# Designing a minibinder for a bacterial flavodoxin-like domain

This site on a bacterial flavodoxin-like domain-containing protein mixes hydrophobic side chains with acidic and basic ones. A binder has to cover the oily surface while accommodating charges of both signs.

Target sequence: MAKALIVYATRTGETEKIANLIAEGIRFSGHEAEVKKVTDVKKEDDLKGFDAVVLGSPTYHGEMVQGMKTLLFMAEKAELNGKVGGAFGAFGWSGEAPDRIFDTMKNIYQMNMVTAPLRLKAAGLGGGMKMAQDYGREIAEKFA

Starting binder, 87 residues: SAVEEMRKFLEEIDKFEILNEEEYKYFLEFAKEVLNYMPKFSKSDQVEALMLMQKVAYHKRMGDKKGYEKFKKKLQKFIEKMKKKEQ

Modelled complex:
Amino acid sequence: MAKALIVYATRTGETEKIANLIAEGIRFSGHEAEVKKVTDVKKEDDLKGFDAVVLGSPTYHGEMVQGMKTLLFMAEKAELNGKVGGAFGAFGWSGEAPDRIFDTMKNIYQMNMVTAPLRLKAAGLGGGMKMAQDYGREIAEKFA
Amino acid sequence: SAVEEMRKFLEEIDKFEILNEEEYKYFLEFAKEVLNYMPKFSKSDQVEALMLMQKVAYHKRMGDKKGYEKFKKKLQKFIEKMKKKEQ
Repeated sequence: MAKALIVYATRTGETEKIANLIAEGIRFSGHEAEVKKVTDVKKEDDLKGFDAVVLGSPTYHGEMVQGMKTLLFMAEKAELNGKVGGAFGAFGWSGEAPDRIFDTMKNIYQMNMVTAPLRLKAAGLGGGMKMAQDYGREIAEKFA
Repeated sequence: SAVEEMRKFLEEIDKFEILNEEEYKYFLEFAKEVLNYMPKFSKSDQVEALMLMQKVAYHKRMGDKKGYEKFKKKLQKFIEKMKKKEQ
């Protein structure tokens, strides 16, 4: 049994919905998942002790939310090398934040990433719930 | 060197008034490749380098000259900071 941490930033609640659905996918696969708002991550030690770390932010003006940027700098001391990683976010206009989070986790922190970031316009549209739950299953598959 | 690669990034992207989708992807890949020249820099410096280059490329993609100049200046200052770290 592995344990995942899912951390999200959100402004409208859409990225929070995606985070909770990813956690469901991990739990359906027989593993533990903890979901935290980015403002509840106070120090790098809050990111330690997990087999996977999954990070999410919506995109505004080509940017992730500031709290997630701060977390990405903090992660330097979080010992993430080799851990399973994923990135996600809701978007309205573009979807740069999940790609940028994913690239940082993969290329700088050397995490064991799932295939791609998850970008959804909304969790309730176009099969988004299933896509988010399946993303959680994909993360859990990398625990083997 | 990382300094040389980041300066090359700016020199090349400065030649465009606006980027199309293919050119944007090229510069995003360029930015990731710069990280290969930065293994001796802290992870925080690598995160800042990547974020600044991504922002420069984004504003050139959007045709936002004001935003482009803002982040170009920030990247230039960052490059000088990194040059001092190389000696």

The binder's third helix supplies most of the interface, lying against target F73, I108 and Y109 and reaching the target loop around H61. Residues belong to the binder unless marked as the target's. Each step makes substitutions in the template, meaning the best design so far. All structures and outcomes are computational predictions, and none has been measured.

## Step 1

Problem: What do S42W and Y58L do to the starting design?

Solution: It ranks far lower, and both are dropped. Loop residue S42 only grazes target E76, whereas Y58 rests against target H61, G62 and E96. The variant has no reliable pose, so either the lost ring or the bulky tryptophan could be responsible.

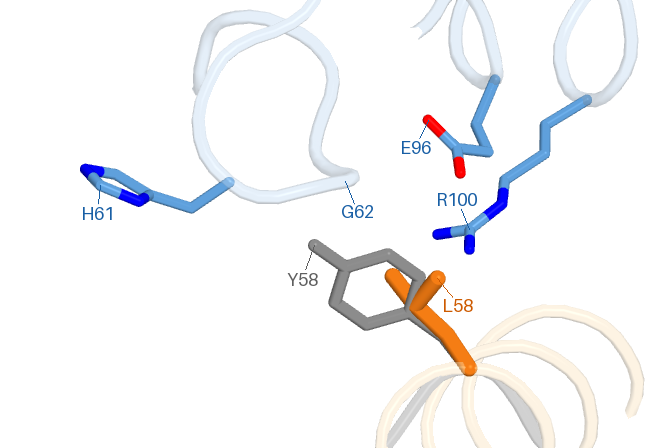
Y58L overlaid on the template's pose, with the old side chain gray, the new one orange, and target H61, G62, E96 and R100 blue. The close-ups each come from a single predicted structure, whose polar contacts are dashed; a bond that most other predictions lack is treated as absent in the text.

## Step 2

Problem: How do K43L and V47G, both in helix 3, fare?

Solution: Predicted affinity falls sharply, and the template stays. K43 lies along target E76, I108 and Y109 and hydrogen-bonds to the target I108 backbone, while V47 covers target F73, I108 and Y109. No convincing complex emerges, plausibly because leucine lacks lysine's amine and glycine leaves a hollow.

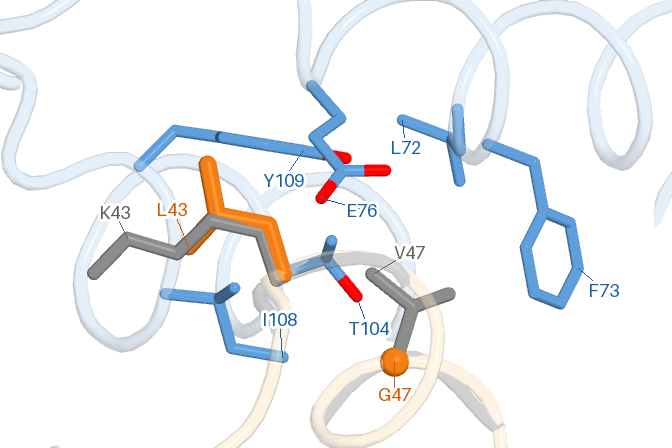
K43L and V47G overlaid on the template's pose, beside target F73, E76, I108 and Y109.

## Step 3

Problem: What follows from L50V and M51K, midway along helix 3?

Solution: The variant ranks far lower and is discarded. In the template, L50 touches target I108, and M51 meets target K69, L72 and F73. The new contacts are uncertain, but valine may reach less far, and lysine may repel target K69.

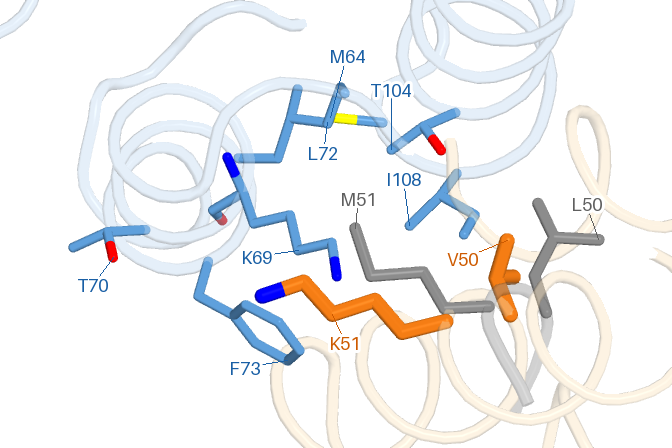
M51K and L50V overlaid on the template's pose, near target K69, L72, F73 and I108.

## Step 4

Problem: How does S42Q with K43W compare?

Solution: Predicted affinity falls steeply, so neither is kept. The binder cannot be placed with confidence. Tryptophan may fit poorly where slender K43 reaches the target I108 backbone, although the loop substitution could contribute.

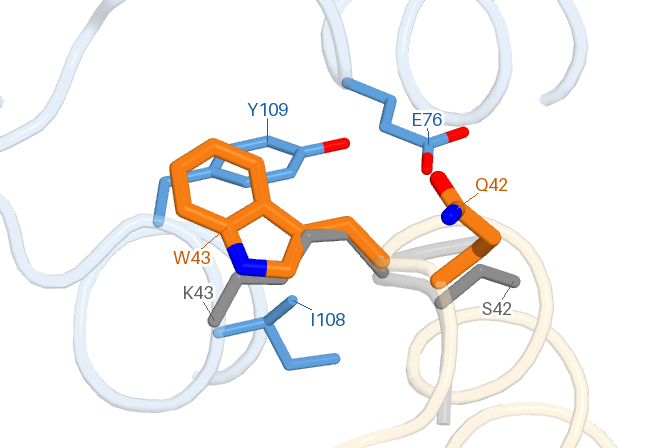
K43W and S42Q with target E76, I108 and Y109.

## Step 5

Problem: What happens with S44Y and M51D in helix 3?

Solution: The ranking is about level, and the template stays. Y44 still touches target F73 and hydrogen-bonds to target E76, now through a backbone contact, while K43 loses its backbone bond to that residue. D51 gives up target L72 and F73 for a salt bridge with target K69, but sits near the like charge of target E63. Gains and losses may cancel.

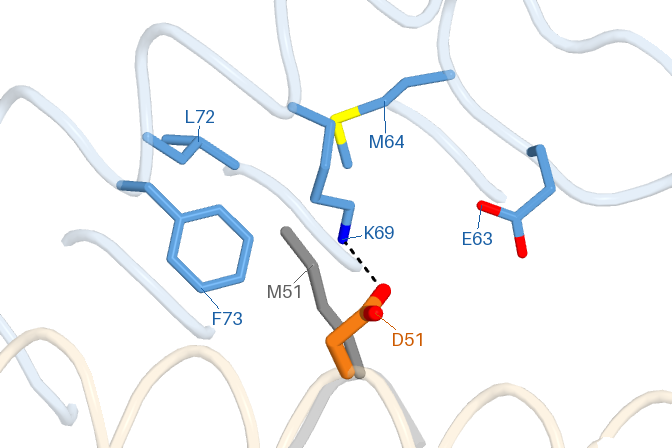
M51D with target E63, K69, L72 and F73.

## Step 6

Problem: Where do S42T and L50Y leave the design?

Solution: It ranks lower and is set aside. T42, like serine, only brushes target E76. Y50 keeps the contact with target I108 and adds target D103, so lost contacts do not explain the result. The larger, more polar ring may fit less comfortably.

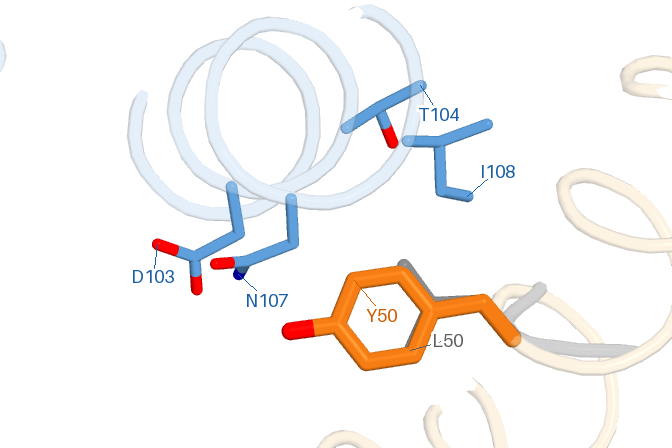
L50Y with target D103, T104, N107 and I108.

## Step 7

Problem: What is the effect of Y24E with V47A?

Solution: Predicted affinity falls a long way, and both are rejected. Y24, in helix 2, only skims target E96 and R100, while V47 sits on the hydrophobic patch. No dependable pose results. Alanine may be too small to cover the patch, though the added charge could also matter.

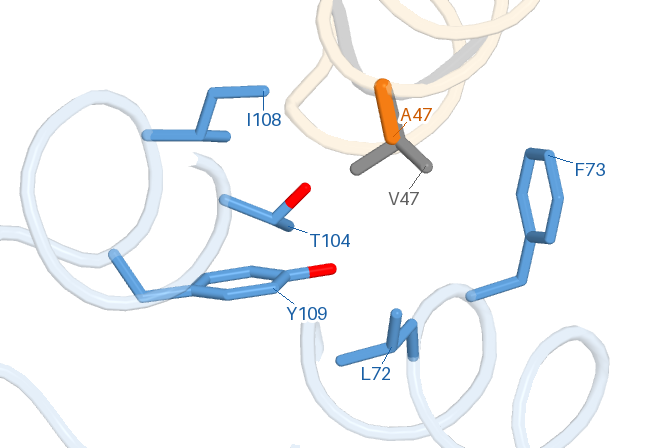
V47A overlaid on the template's pose, facing target F73, I108 and Y109.

## Step 8

Problem: How do Q54E and Y58M, further along helix 3, perform?

Solution: The pair ranks far lower and is dropped. Q54 normally leans on target R100, and Y58 on the target's H61 loop. Glutamate might be expected to pair with arginine, yet no clear binding mode appears. Losing the neutral amide, the flat ring or both may be costly.

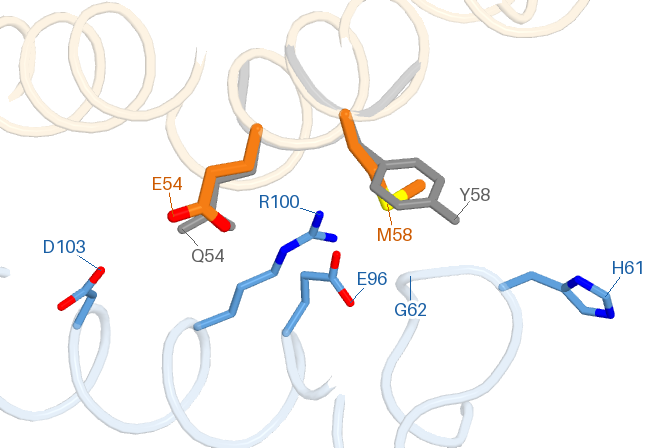
Y58M and Q54E overlaid on the template's pose, with target H61, G62, E96 and R100.

## Step 9

Problem: What if Q54E is paired with K43R?

Solution: Predicted affinity again falls sharply, leaving the template unchanged. The variant's placement is unresolved. Arginine keeps the charge but may not reproduce lysine's fit against target I108 and Y109. Q54E now features in two large losses, though never alone.

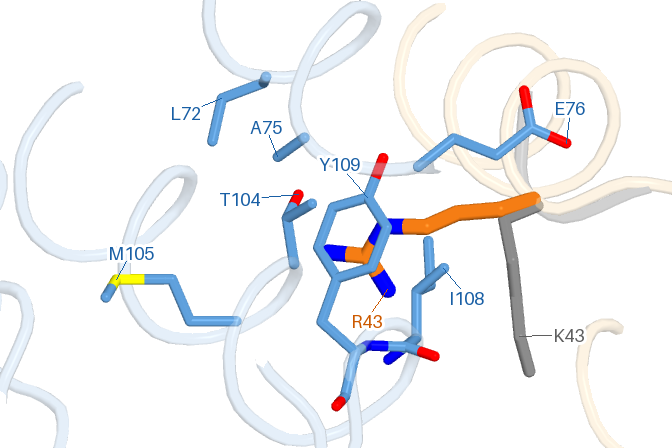
K43R overlaid on the template's pose, near target E76, I108 and Y109.

## Step 10

Problem: What comes of M6L in helix 1 and E23Q in helix 2?

Solution: The variant ranks higher and becomes the template. Neither position has a consistent target contact before or after, so the contacts do not explain the gain. An effect on the binder's own fold or net charge is possible.

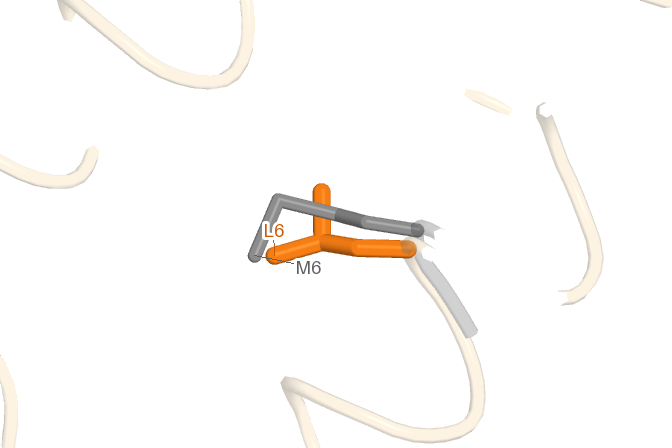
M6L, with no target residue close enough to draw.

## Step 11

Problem: How does this template respond to Y24I and S42R?

Solution: Predicted affinity falls, and neither is carried forward. I24 loses tyrosine's faint contact with target E96 and R100. R42 gains a salt bridge with target E76 but approaches target K77, whose repulsion may offset it.

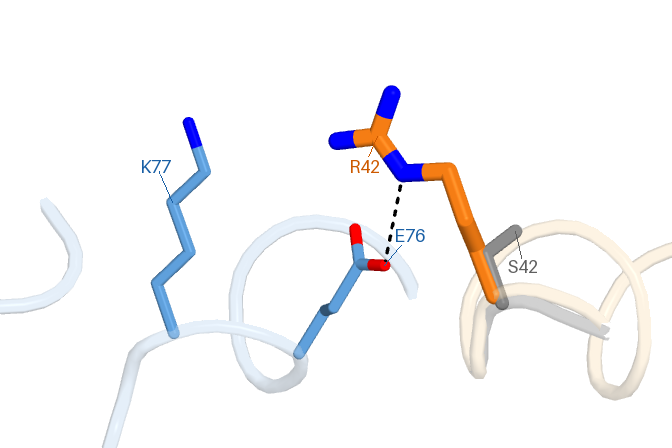
S42R with target E76 and K77.

## Step 12

Problem: What do F16Y in a loop and K25N in helix 2 change?

Solution: The ranking barely moves, so the template stays. Neither the old nor the new side chains engage the target steadily, which is consistent with a neutral result.

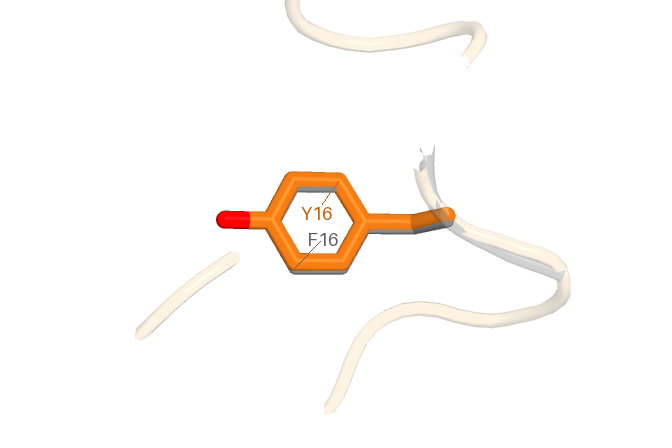
F16Y, with no target residue near enough to show.

## Step 13

Problem: How does V47A fare alongside E48K?

Solution: The design ranks far lower and is discarded. Both original residues touch target F73, and the variant finds no trustworthy pose. Every pair that shrinks V47 has fared badly, suggesting that its bulk matters, although the charge reversal at 48 may add to this loss.

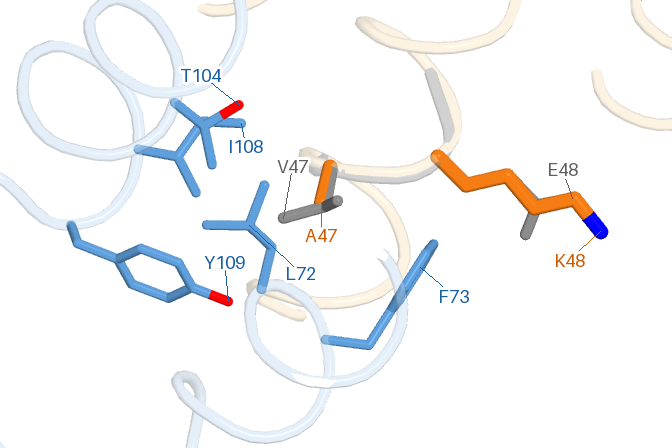
V47A and E48K overlaid on the template's pose, with target F73, I108 and Y109.

## Step 14

Problem: What results from K25N with K55N?

Solution: Predicted affinity rises greatly, and both enter the template. K55, in helix 3, forms a salt bridge with target E63 but lies near positive target K69. Neutral N55 hydrogen-bonds to target E63 and R100, plausibly relieving repulsion while engaging both charges. Position 25 still makes no lasting contact, and K25N was part of the neutral pair in step 12, so K55N is the likelier cause, though it is not tested alone.

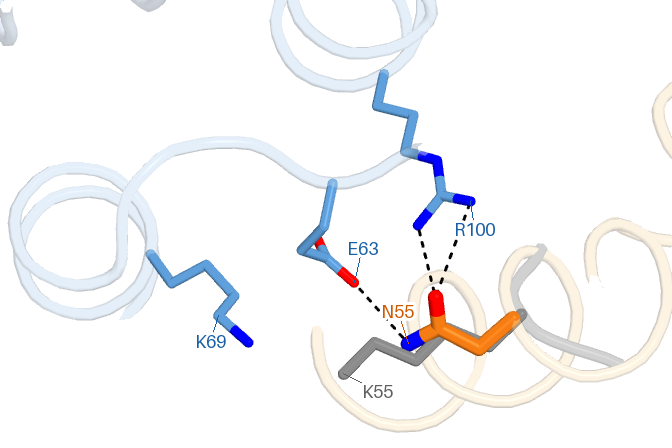
K55N with target E63, K69 and R100.

## Step 15

Problem: Where do E48T and Y58F place the design?

Solution: It ranks about the same, and the template is retained. T48 loosens the contact with target F73, while S44 gains one there. F58 keeps tyrosine's contacts with target H61, G62 and E96, suggesting that the ring matters more than the hydroxyl.

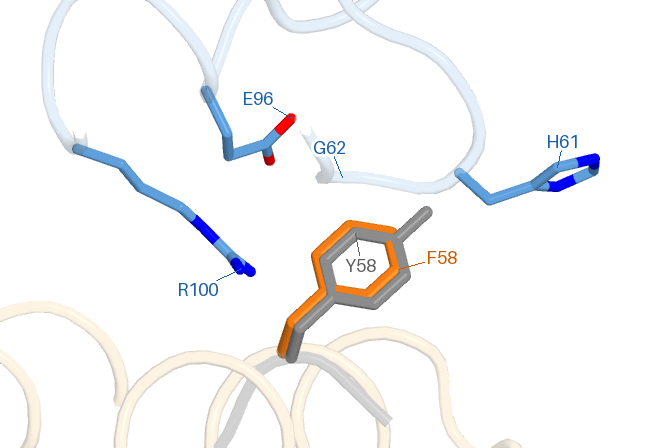
Y58F with target H61, G62, E96 and R100.

## Step 16

Problem: What do M53Q in helix 3 and M82L in helix 4 do?

Solution: Predicted affinity is essentially unchanged, and neither is adopted. Both positions lack persistent target contacts before and after.

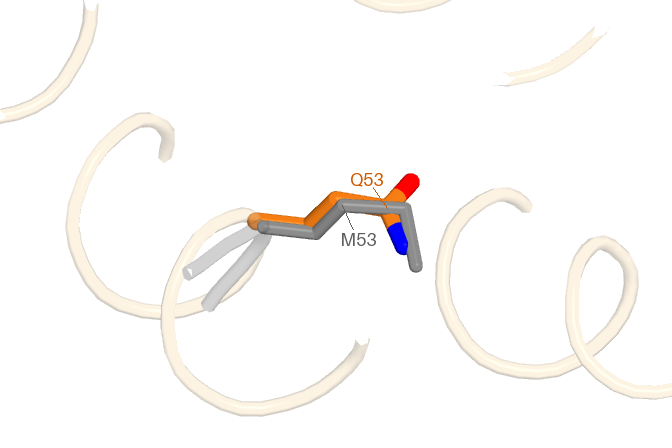
M53Q, with no target residue within drawing range.

## The final design

The best design comes from step 14 and carries M6L, E23Q, K25N and K55N. It ranks far higher than the start, with a confidently predicted interface.

Final sequence: SAVEELRKFLEEIDKFEILNEEQYNYFLEFAKEVLNYMPKFSKSDQVEALMLMQNVAYHKRMGDKKGYEKFKKKLQKFIEKMKKKEQ

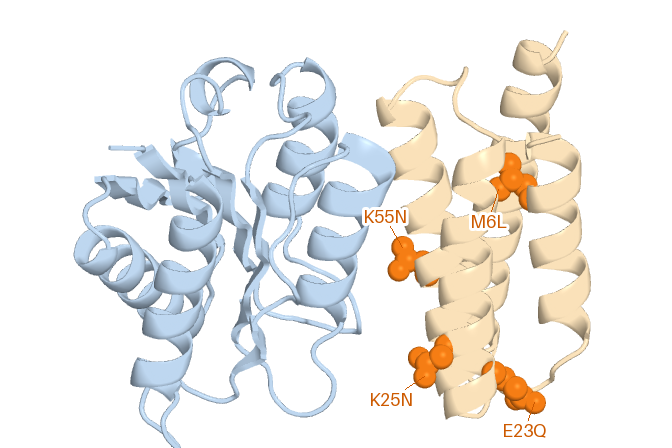
The final complex, with the target pale blue, the binder pale orange and the side chains that differ from the start as orange spheres.

## What this target wants

Because the substitutions come in pairs, preferences at single positions are inferences. The predictions favor a helix that lays medium-sized hydrophobic side chains, V47 and L50, on the patch formed by target F73, I108 and Y109. They also favor lysine at 43 reaching the target I108 backbone, glutamine at 54 against target R100, and an aromatic ring at 58. At 55, amid mixed target charges, a neutral hydrogen-bonding amide appears preferable to lysine. K32 keeps its salt bridge with target D103, but its importance is untested.

Positions 44, 48 and 51 tolerate some change, although pairs placing lysine at 48 or 51 rank far lower. The predictions also argue against shrinking V47, replacing K43, putting valine or tyrosine at 50, making 54 acidic, or removing the ring at 58.